The target was an oxidoreductase C-terminal domain-containing protein from Actinomycetes, possibly a single domain of it. Its site consisted of largely hydrophobic strands bordered by loops and helical segments.

Target sequence: MSSPPARGPANWSYWYDSRIQFVGVPQADEIRVVWGSVDEHRFVALYRQGDRVTGALAVNGQREIMKYRMQIGRRTSWEEALEFAAKRNAAAPASA

Starting nanobody: DVQLQASGGGSVQAGGSLRLSCVASQNISNFVVEGWYRQVPGSQRERVALISGGITLLAGSVEGRFTISRDNAKNSIYLQMNNLKPEDSAVYYCRARLEPSYWGQGTQVTVSS

Co-folded model of the target and the binder:
């Protein structure tokens, strides 16, 4: 057996890193956690360039990061993205 | 393609410290995620530490003892390991980027009682 199929490294990522997602670009003037907690290994952080949200990182936050994907593509303002996050956090029930 | 060269492993007594280095062949400041993983023969590779921008994440088993950092000027990622324990013995691998990932060749860490 020479090497695994095309799924070799991707399979390892599935086992270890399937909970990590990123959207946008990683360069940022500021990075802010807007949902969850780094200590709990469950969070979404937004990446800022200038006055725009340009990226997002999620750890165990797959559903949460989806809410920012469109905003990042449109380069929504930083203030609007933070306001969206604040409203989401205040209104969201504690769900498992 | 980016080549990653891991170094800094070795043998140390329990309670000791080591600093692992991972040097990239090119600029990695545009990469989203970098990290350190470790593997004991017969076990699956586990994530030890991850760094992305100003956020760092450590496995619970090493929290408070290990620190991950990045030096963009040197295209390097570091893992400072303090208060080492025999269960930290493993081959340590650095990783850059989520997709596709680039992996270093590994550096052996051996902690004796």
């Amino acid at each position: 057996m020479s090497s695994p199929p095309a799924r070799g490294p991707a399979n390892w990522s599935y086992w270890y890193d399937s909970r990590i997602q990123f959207v946008g670009v990683p360069q940022a003037d500021e990075i802010r956690v807007v949902w969850g907690s780094v200590d709990e290994h469950r969070f979404v952080a937004l990446y800022r360039q200038g006055d725009r949200v340009t990226g997002a990182l999620a750890v165990n936050g797959q559903r949460e990061i989806m809410k920012y994907r469109m905003q990042i593509g449109r380069r929504t303002s930083w203030e609007e993205a933070l306001e969206f996050a604040a409203k989401r956090n205040a209104a969201a029930p504690a769900s498992a | 393609d980016v080549q990653l060269q891991a170094s800094g492993g070795g043998s140390v007594q329990a309670g000791g410290s080591l600093r692992l280095s991972c040097v990239a062949s090119q600029n990695i400041s545009n990469f989203v995620v970098e990290g350190w993983y470790r593997q004991v023969p017969g076990s699956q590779r586990e994530r030890v530490a991850l760094i992305s921008g100003g956020i760092t994440l450590l496995a619970g088993s090493v929290e408070g003892r290990f620190t991950i950092s990045r030096d963009n000027a040197k295209n390097s990622i570091y893992l400072q390991m303090n208060n080492l324990k025999p269960e930290d013995s493993a081959v340590y691998y650095c990783r850059a980027r989520l997709e596709p990932s680039y992996w270093g060749q590994g550096t052996q860490v051996t902690v004796s009682s």

All structures here were predictions, and every binding outcome came from scoring their interfaces, not from experiment. Numbering is sequential along each chain, with no antibody scheme. Each trial altered the working design, the best so far, and was compared with it.

## Trial 1: V32R

Binder V32, in CDR1, lay against target F22 and P26. V32R scored above the starting design and was kept. Arginine still touched F22 and added a hydrogen bond to the target's G24 backbone, while binder V33 gained contact with target I20 and F22. Its long stem and polar tip probably allowed both packing and bonding.

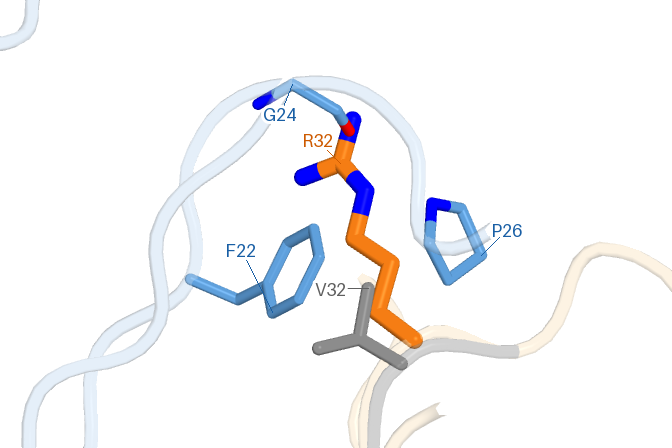
V32R beside target F22, G24 and P26, with the old side chain gray, the new one orange and target residues blue. The close-ups each come from a single predicted structure, whose polar contacts are dashed; the description keeps to bonds found in a majority of the models.

## Trial 2: L57Y

In CDR2, binder L57 rested on target H41 and V59. L57Y was predicted to impair binding severely and was dropped. The variant could not be placed reliably, so crowding by the larger ring is only a plausible explanation.

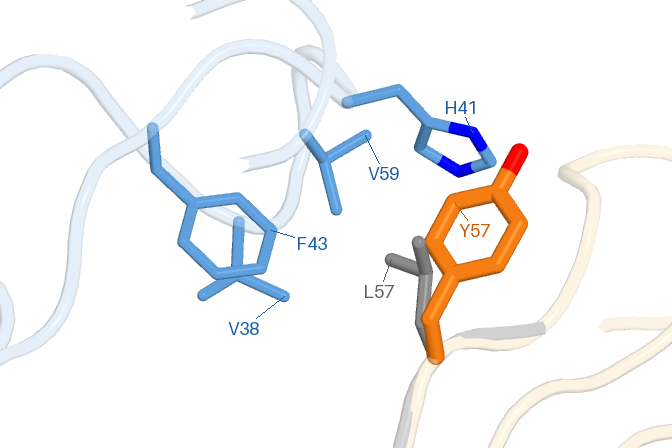
L57Y laid onto the earlier pose, with target V38, H41, F43 and V59.

## Trial 3: S29P

Binder S29, in CDR1, made a backbone hydrogen bond with target Q27. S29P scored below the working design and was discarded. No dependable pose emerged. Proline lacks an amide hydrogen and restricts the backbone, either of which might have disturbed this loop.

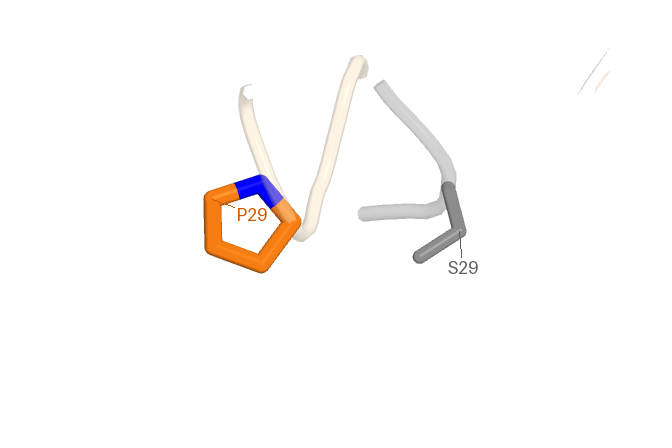
S29P laid onto the earlier pose, with no target residue close enough to draw.

## Trial 4: T56V+L57R+R95H

Binder T56 grazed target V38, L57 met target H41 and V59, and R95 in CDR3 formed a salt bridge with target D17. The combination scored far below the working design and was rejected. Its placement was uncertain. Putting charge on a hydrophobic patch or weakening the salt bridge could each have contributed.

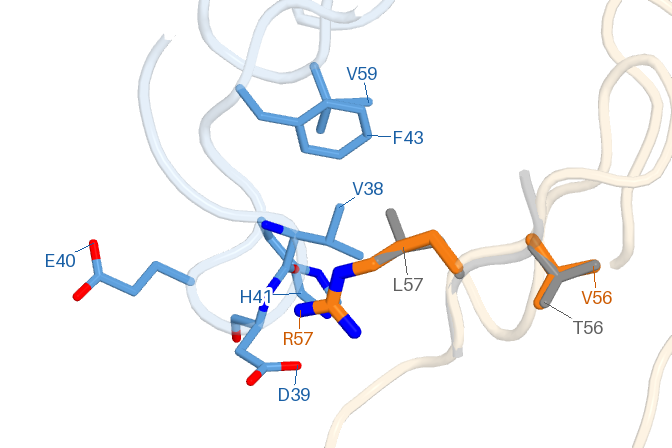
L57R and T56V superimposed on the earlier pose, near target V38, H41, F43 and V59.

## Trial 5: G53N+G54S+L58H

In the binder's CDR2, G53 lightly touched target P26, I31 and Y47, G54 brushed I31, and L58 made a backbone hydrogen bond with target H41. These changes were predicted to improve binding greatly, and all were carried forward.

N53 now hydrogen-bonded to the P26 backbone and packed against I31, while S54 and H58 kept their predecessors' contacts. The pose shifted, and binder E63 no longer sat near the similarly charged target D39. Both the new contacts and reduced repulsion may have helped, though no change was tested alone.

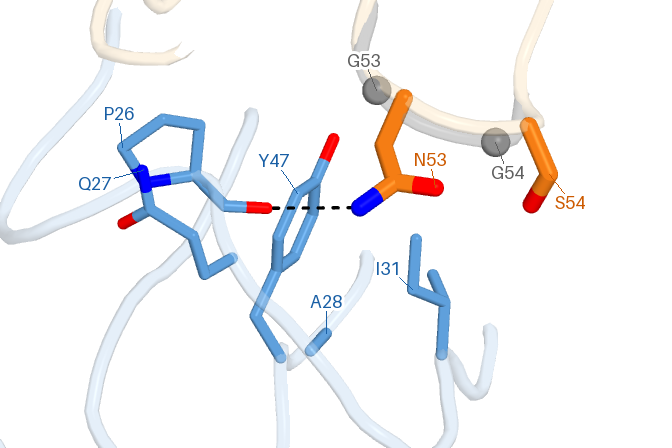
G53N and G54S with target P26, Q27, A28, I31 and Y47.

## Trial 6: F31L+S54F+L57F

Binder F31 and S54 skimmed target P26 and I31 respectively, while L57 now nestled among target V38, H41, F43 and V59. The variant scored far below the working design, which stayed in place. No reliable pose was found. A ring at position 57 echoed trial 2, but the other changes may have shared the blame.

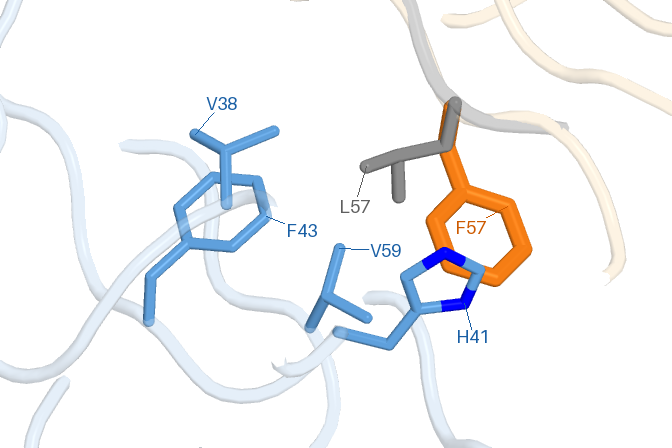
L57F overlaid on the earlier pose, with target V38, H41, F43 and V59.

## Trial 7: N30D+L50I+R97Q

Binder N30 hydrogen-bonded to target Q27, L50 lay against target I20, and R97 in CDR3 had no stable partner. Scoring above the working design, this variant replaced it. The pose moved, yet D30 and I50 kept the same partners and Q97 gained none, so the contacts did not explain the gain.

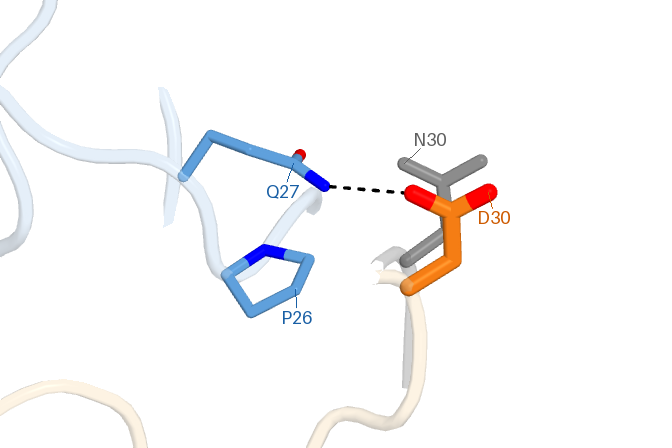
N30D beside target P26 and Q27.

## Trial 8: E34L

Binder E34, in CDR1, had no lasting contact with the target. E34L left predicted binding about the same and was not adopted. Leucine found no partner either, which probably explains the tolerance, although binder L57 lost contact with target F43.

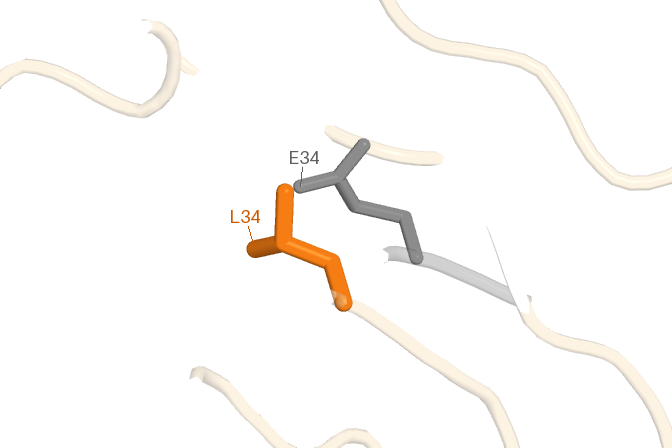
E34L, with no target residue near enough to show.

## Trial 9: I28V+V33I+E99D

Binder I28 had no steady partner, V33 sat on target I20 and F22, and E99 in CDR3 grazed target W12. Together the changes were predicted to impair binding sharply and were dropped.

I33 touched target I20 and L57 but left F22, and binder L98 lost target Q21. A salt bridge from D99 to target R7 and packing of binder R47 against target W15 appeared, but evidently did not compensate. The larger isoleucine may have fitted the strands less well.

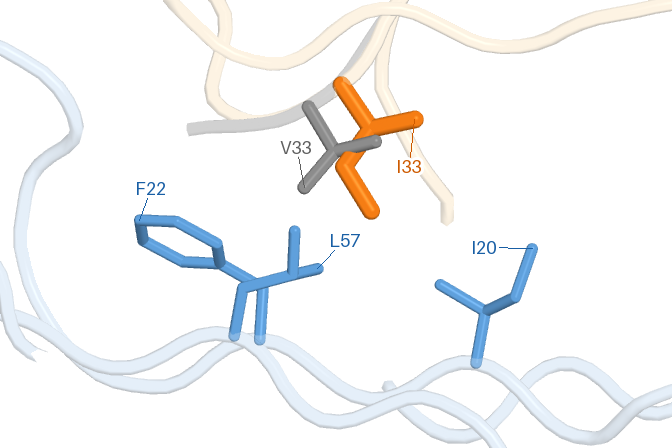
V33I with target I20, F22 and L57.

## Trial 10: I28V+S29I+V33I

Two of those changes returned, joined by one at binder S29, which now only brushed target P26 and Q27. This set scored below the working design and was not kept. I33 reached target I20, F22 and L57, but the pose shifted and binder L98 lost target I20 and Q21. Extra bulk at position 33 remained a suspect, though V33I was never separated from I28V.

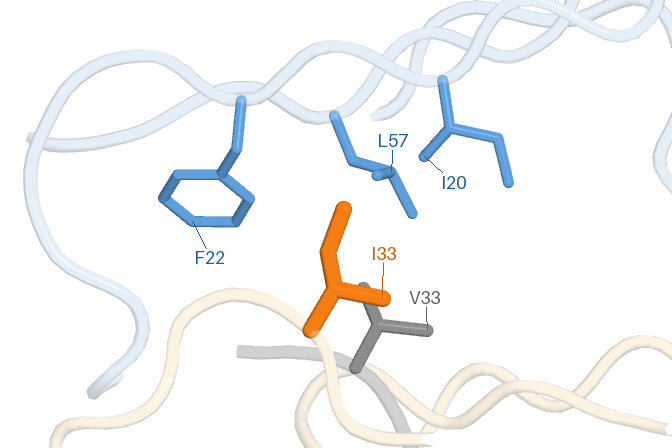
V33I in this combination, near target I20, F22 and L57.

## Trial 11: S54N+S101Y+Y102F

Binder S54 skimmed target I31; in CDR3, S101 grazed target R7 and Y102 packed against it. The changes were predicted to impair binding and were set aside. N54 still only brushed I31 and Y101 reached target Y16, but F102 disengaged and binder L98 lost target I20 and Q21. A less favorable CDR3 arrangement may have been responsible.

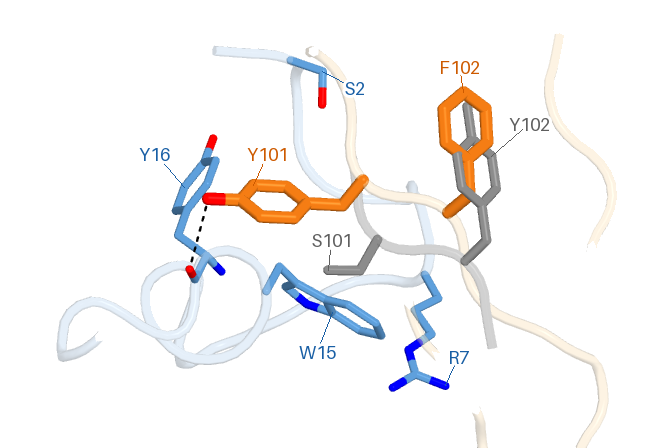
S101Y and Y102F with target S2, R7, W15 and Y16.

## Trial 12: S29I+E34L+P100G

Binder S29 lightly touched target P26 and Q27, E34 had no partner, and P100 leaned on target R7. The variant scored about level with the working design, which was retained. I29 made a backbone hydrogen bond with Q27, perhaps offsetting the losses: G100 left R7, binder L57 left target F43, and binder L98 left target I20 and Q21.

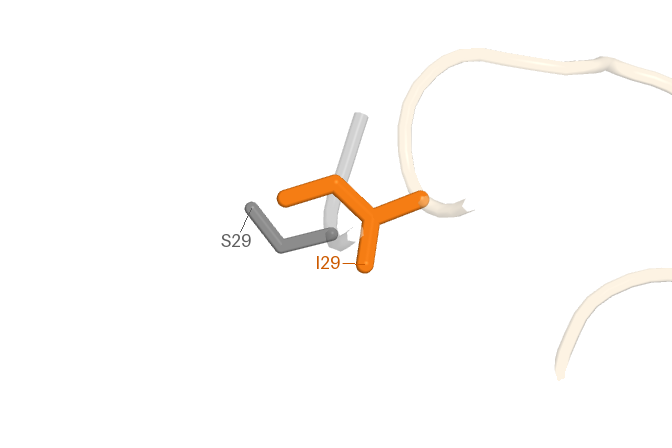
S29I, with no target residue within drawing distance.

## Trial 13: F31M+I55L+L98Y

Binder F31 brushed target P26, I55 covered target I31, F43 and L57, and binder L98 met target I20 and Q21. Predicted binding hardly moved, and the working design stood.

In a shifted pose, M31 still grazed P26, L55 lost I31 and Y98 had no steady partner. Binder V33 traded target I20 for Y16, binder L57 lost target F43, and binder R32 gained packing and a hydrogen bond with target Y14. Gains and losses may have balanced.

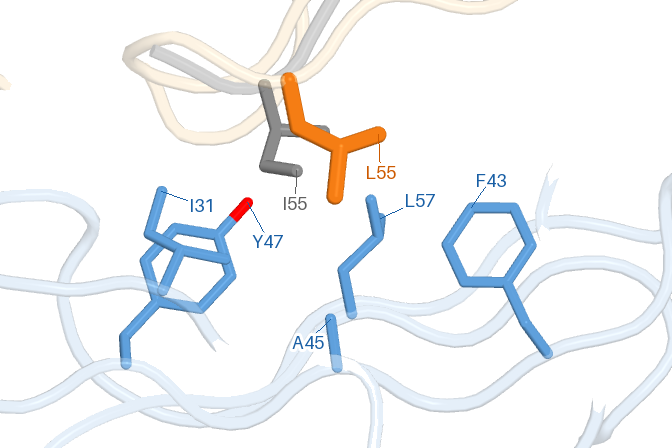
I55L among target I31, F43, A45, Y47 and L57.

## Trial 14: L57P+E99P+P100G

Binder L57 occupied the target patch of V38, H41, F43 and V59, while E99 grazed target W12 and P100 met target R7. The variant fell far below the working design in score and was discarded. P57 retained only V38 and F43, both altered CDR3 residues disengaged, and binder D30 lost its bond to target Q27. Reduced packing and altered loop flexibility were both plausible causes.

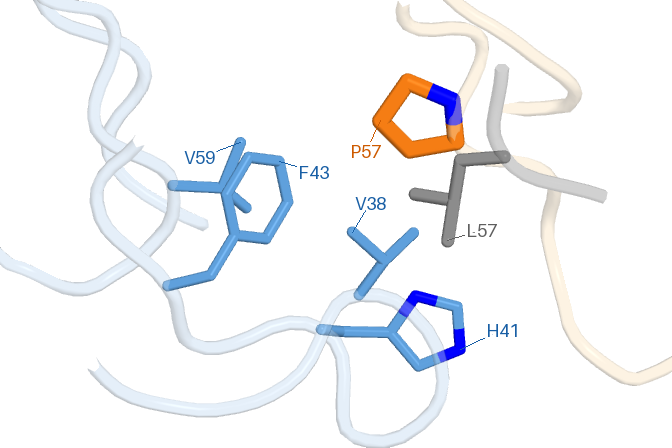
L57P with target V38, H41, F43 and V59.

## Trial 15: S52N+L57V+S101G

Binder S52 hydrogen-bonded to target Y47, L57 sat in its patch, and S101 brushed target R7. Predicted to impair binding heavily, the set was rejected. N52 kept the bonding and added packing with target F22 and Y47, but V57 reached only target H41 and F43, and G101 had no partner. The pose shifted, and binder D30 lost its bond to target Q27. Valine was possibly too short for the patch.

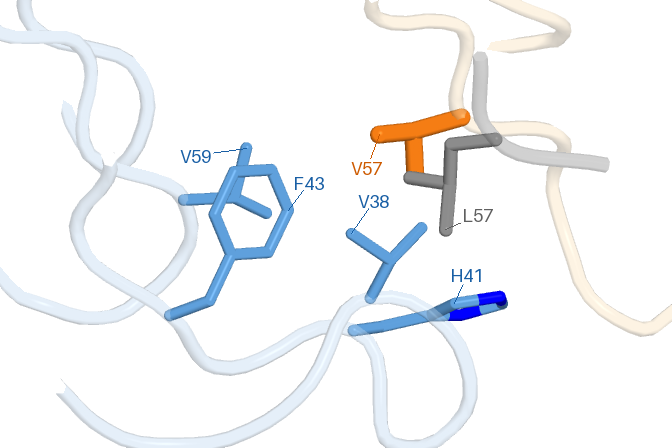
L57V with target V38, H41, F43 and V59.

## Trial 16: N53M+L57N+S101D

Binder N53 bonded to the target's P26 backbone and touched I31, while binder L57 and S101 had the contacts just described. This variant scored far below the working design and was dropped.

M53 packed against target P26, I31 and Y47 without that bond. N57 hydrogen-bonded to target H41 and the V38 backbone and kept F43, but lost V59. D101 had no partner, and binder L98 lost its packing. The new polar contacts probably could not replace leucine's hydrophobic fit, though the other changes may also have mattered.

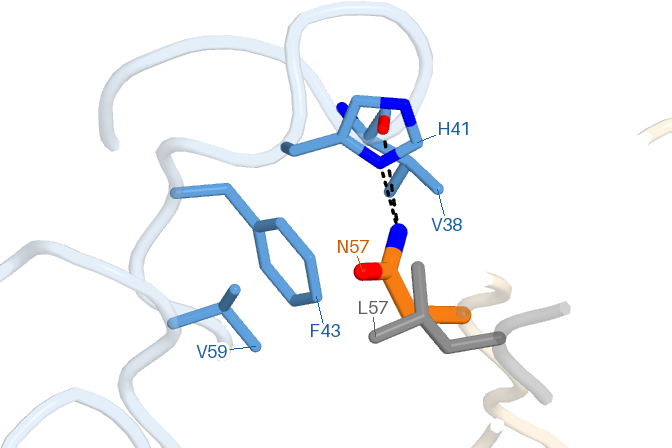
L57N with target V38, H41, F43 and V59.

## The final design

The best design came from trial 7. It carried N30D+V32R+L50I+G53N+G54S+L58H+R97Q, scored far above the start and had a confidently predicted interface.

Final sequence: DVQLQASGGGSVQAGGSLRLSCVASQNISDFRVEGWYRQVPGSQRERVAIISNSITLHAGSVEGRFTISRDNAKNSIYLQMNNLKPEDSAVYYCRAQLEPSYWGQGTQVTVSS

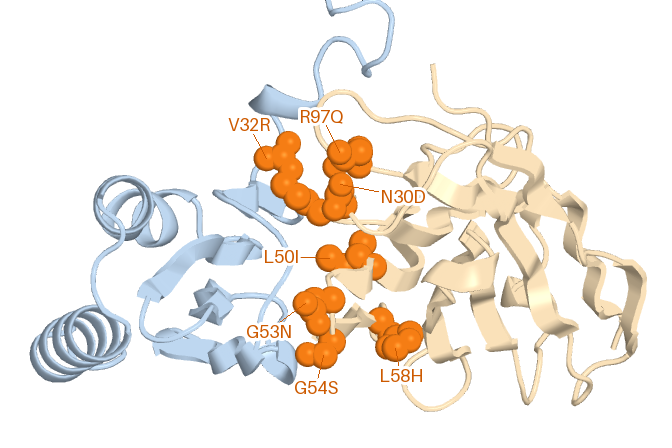
The final complex, with the target pale blue, the binder pale orange and side chains that differ from the start as orange spheres.

## What the predictions favored

The predictions favored aliphatic binder side chains over the target's hydrophobic surface: V33 on I20 and F22, I50 on I20, and I55 on I31, F43 and target L57. Leucine at binder position 57 suited target V38, H41, F43 and V59. Every variant replacing it scored far lower, whether the substitute was aromatic, charged, polar or smaller, although only tyrosine was tested alone.

Around this core, arginine at binder position 32 was the one change predicted to help on its own, and it finally rested on target F22 and P26. The favored design also had small polar side chains for hydrogen bonding, with D30 meeting target Q27, S52 target Y47, and N53 the target's P26 backbone. Binder position 58 made its backbone bond to target H41 as either leucine or histidine.

In CDR3, the contacts of binder L98 and P100 appeared dispensable in some combinations. The predictions argued against replacing binder L57, against proline at position 29, and against the I28V+V33I pair, even when a variant gained contacts elsewhere.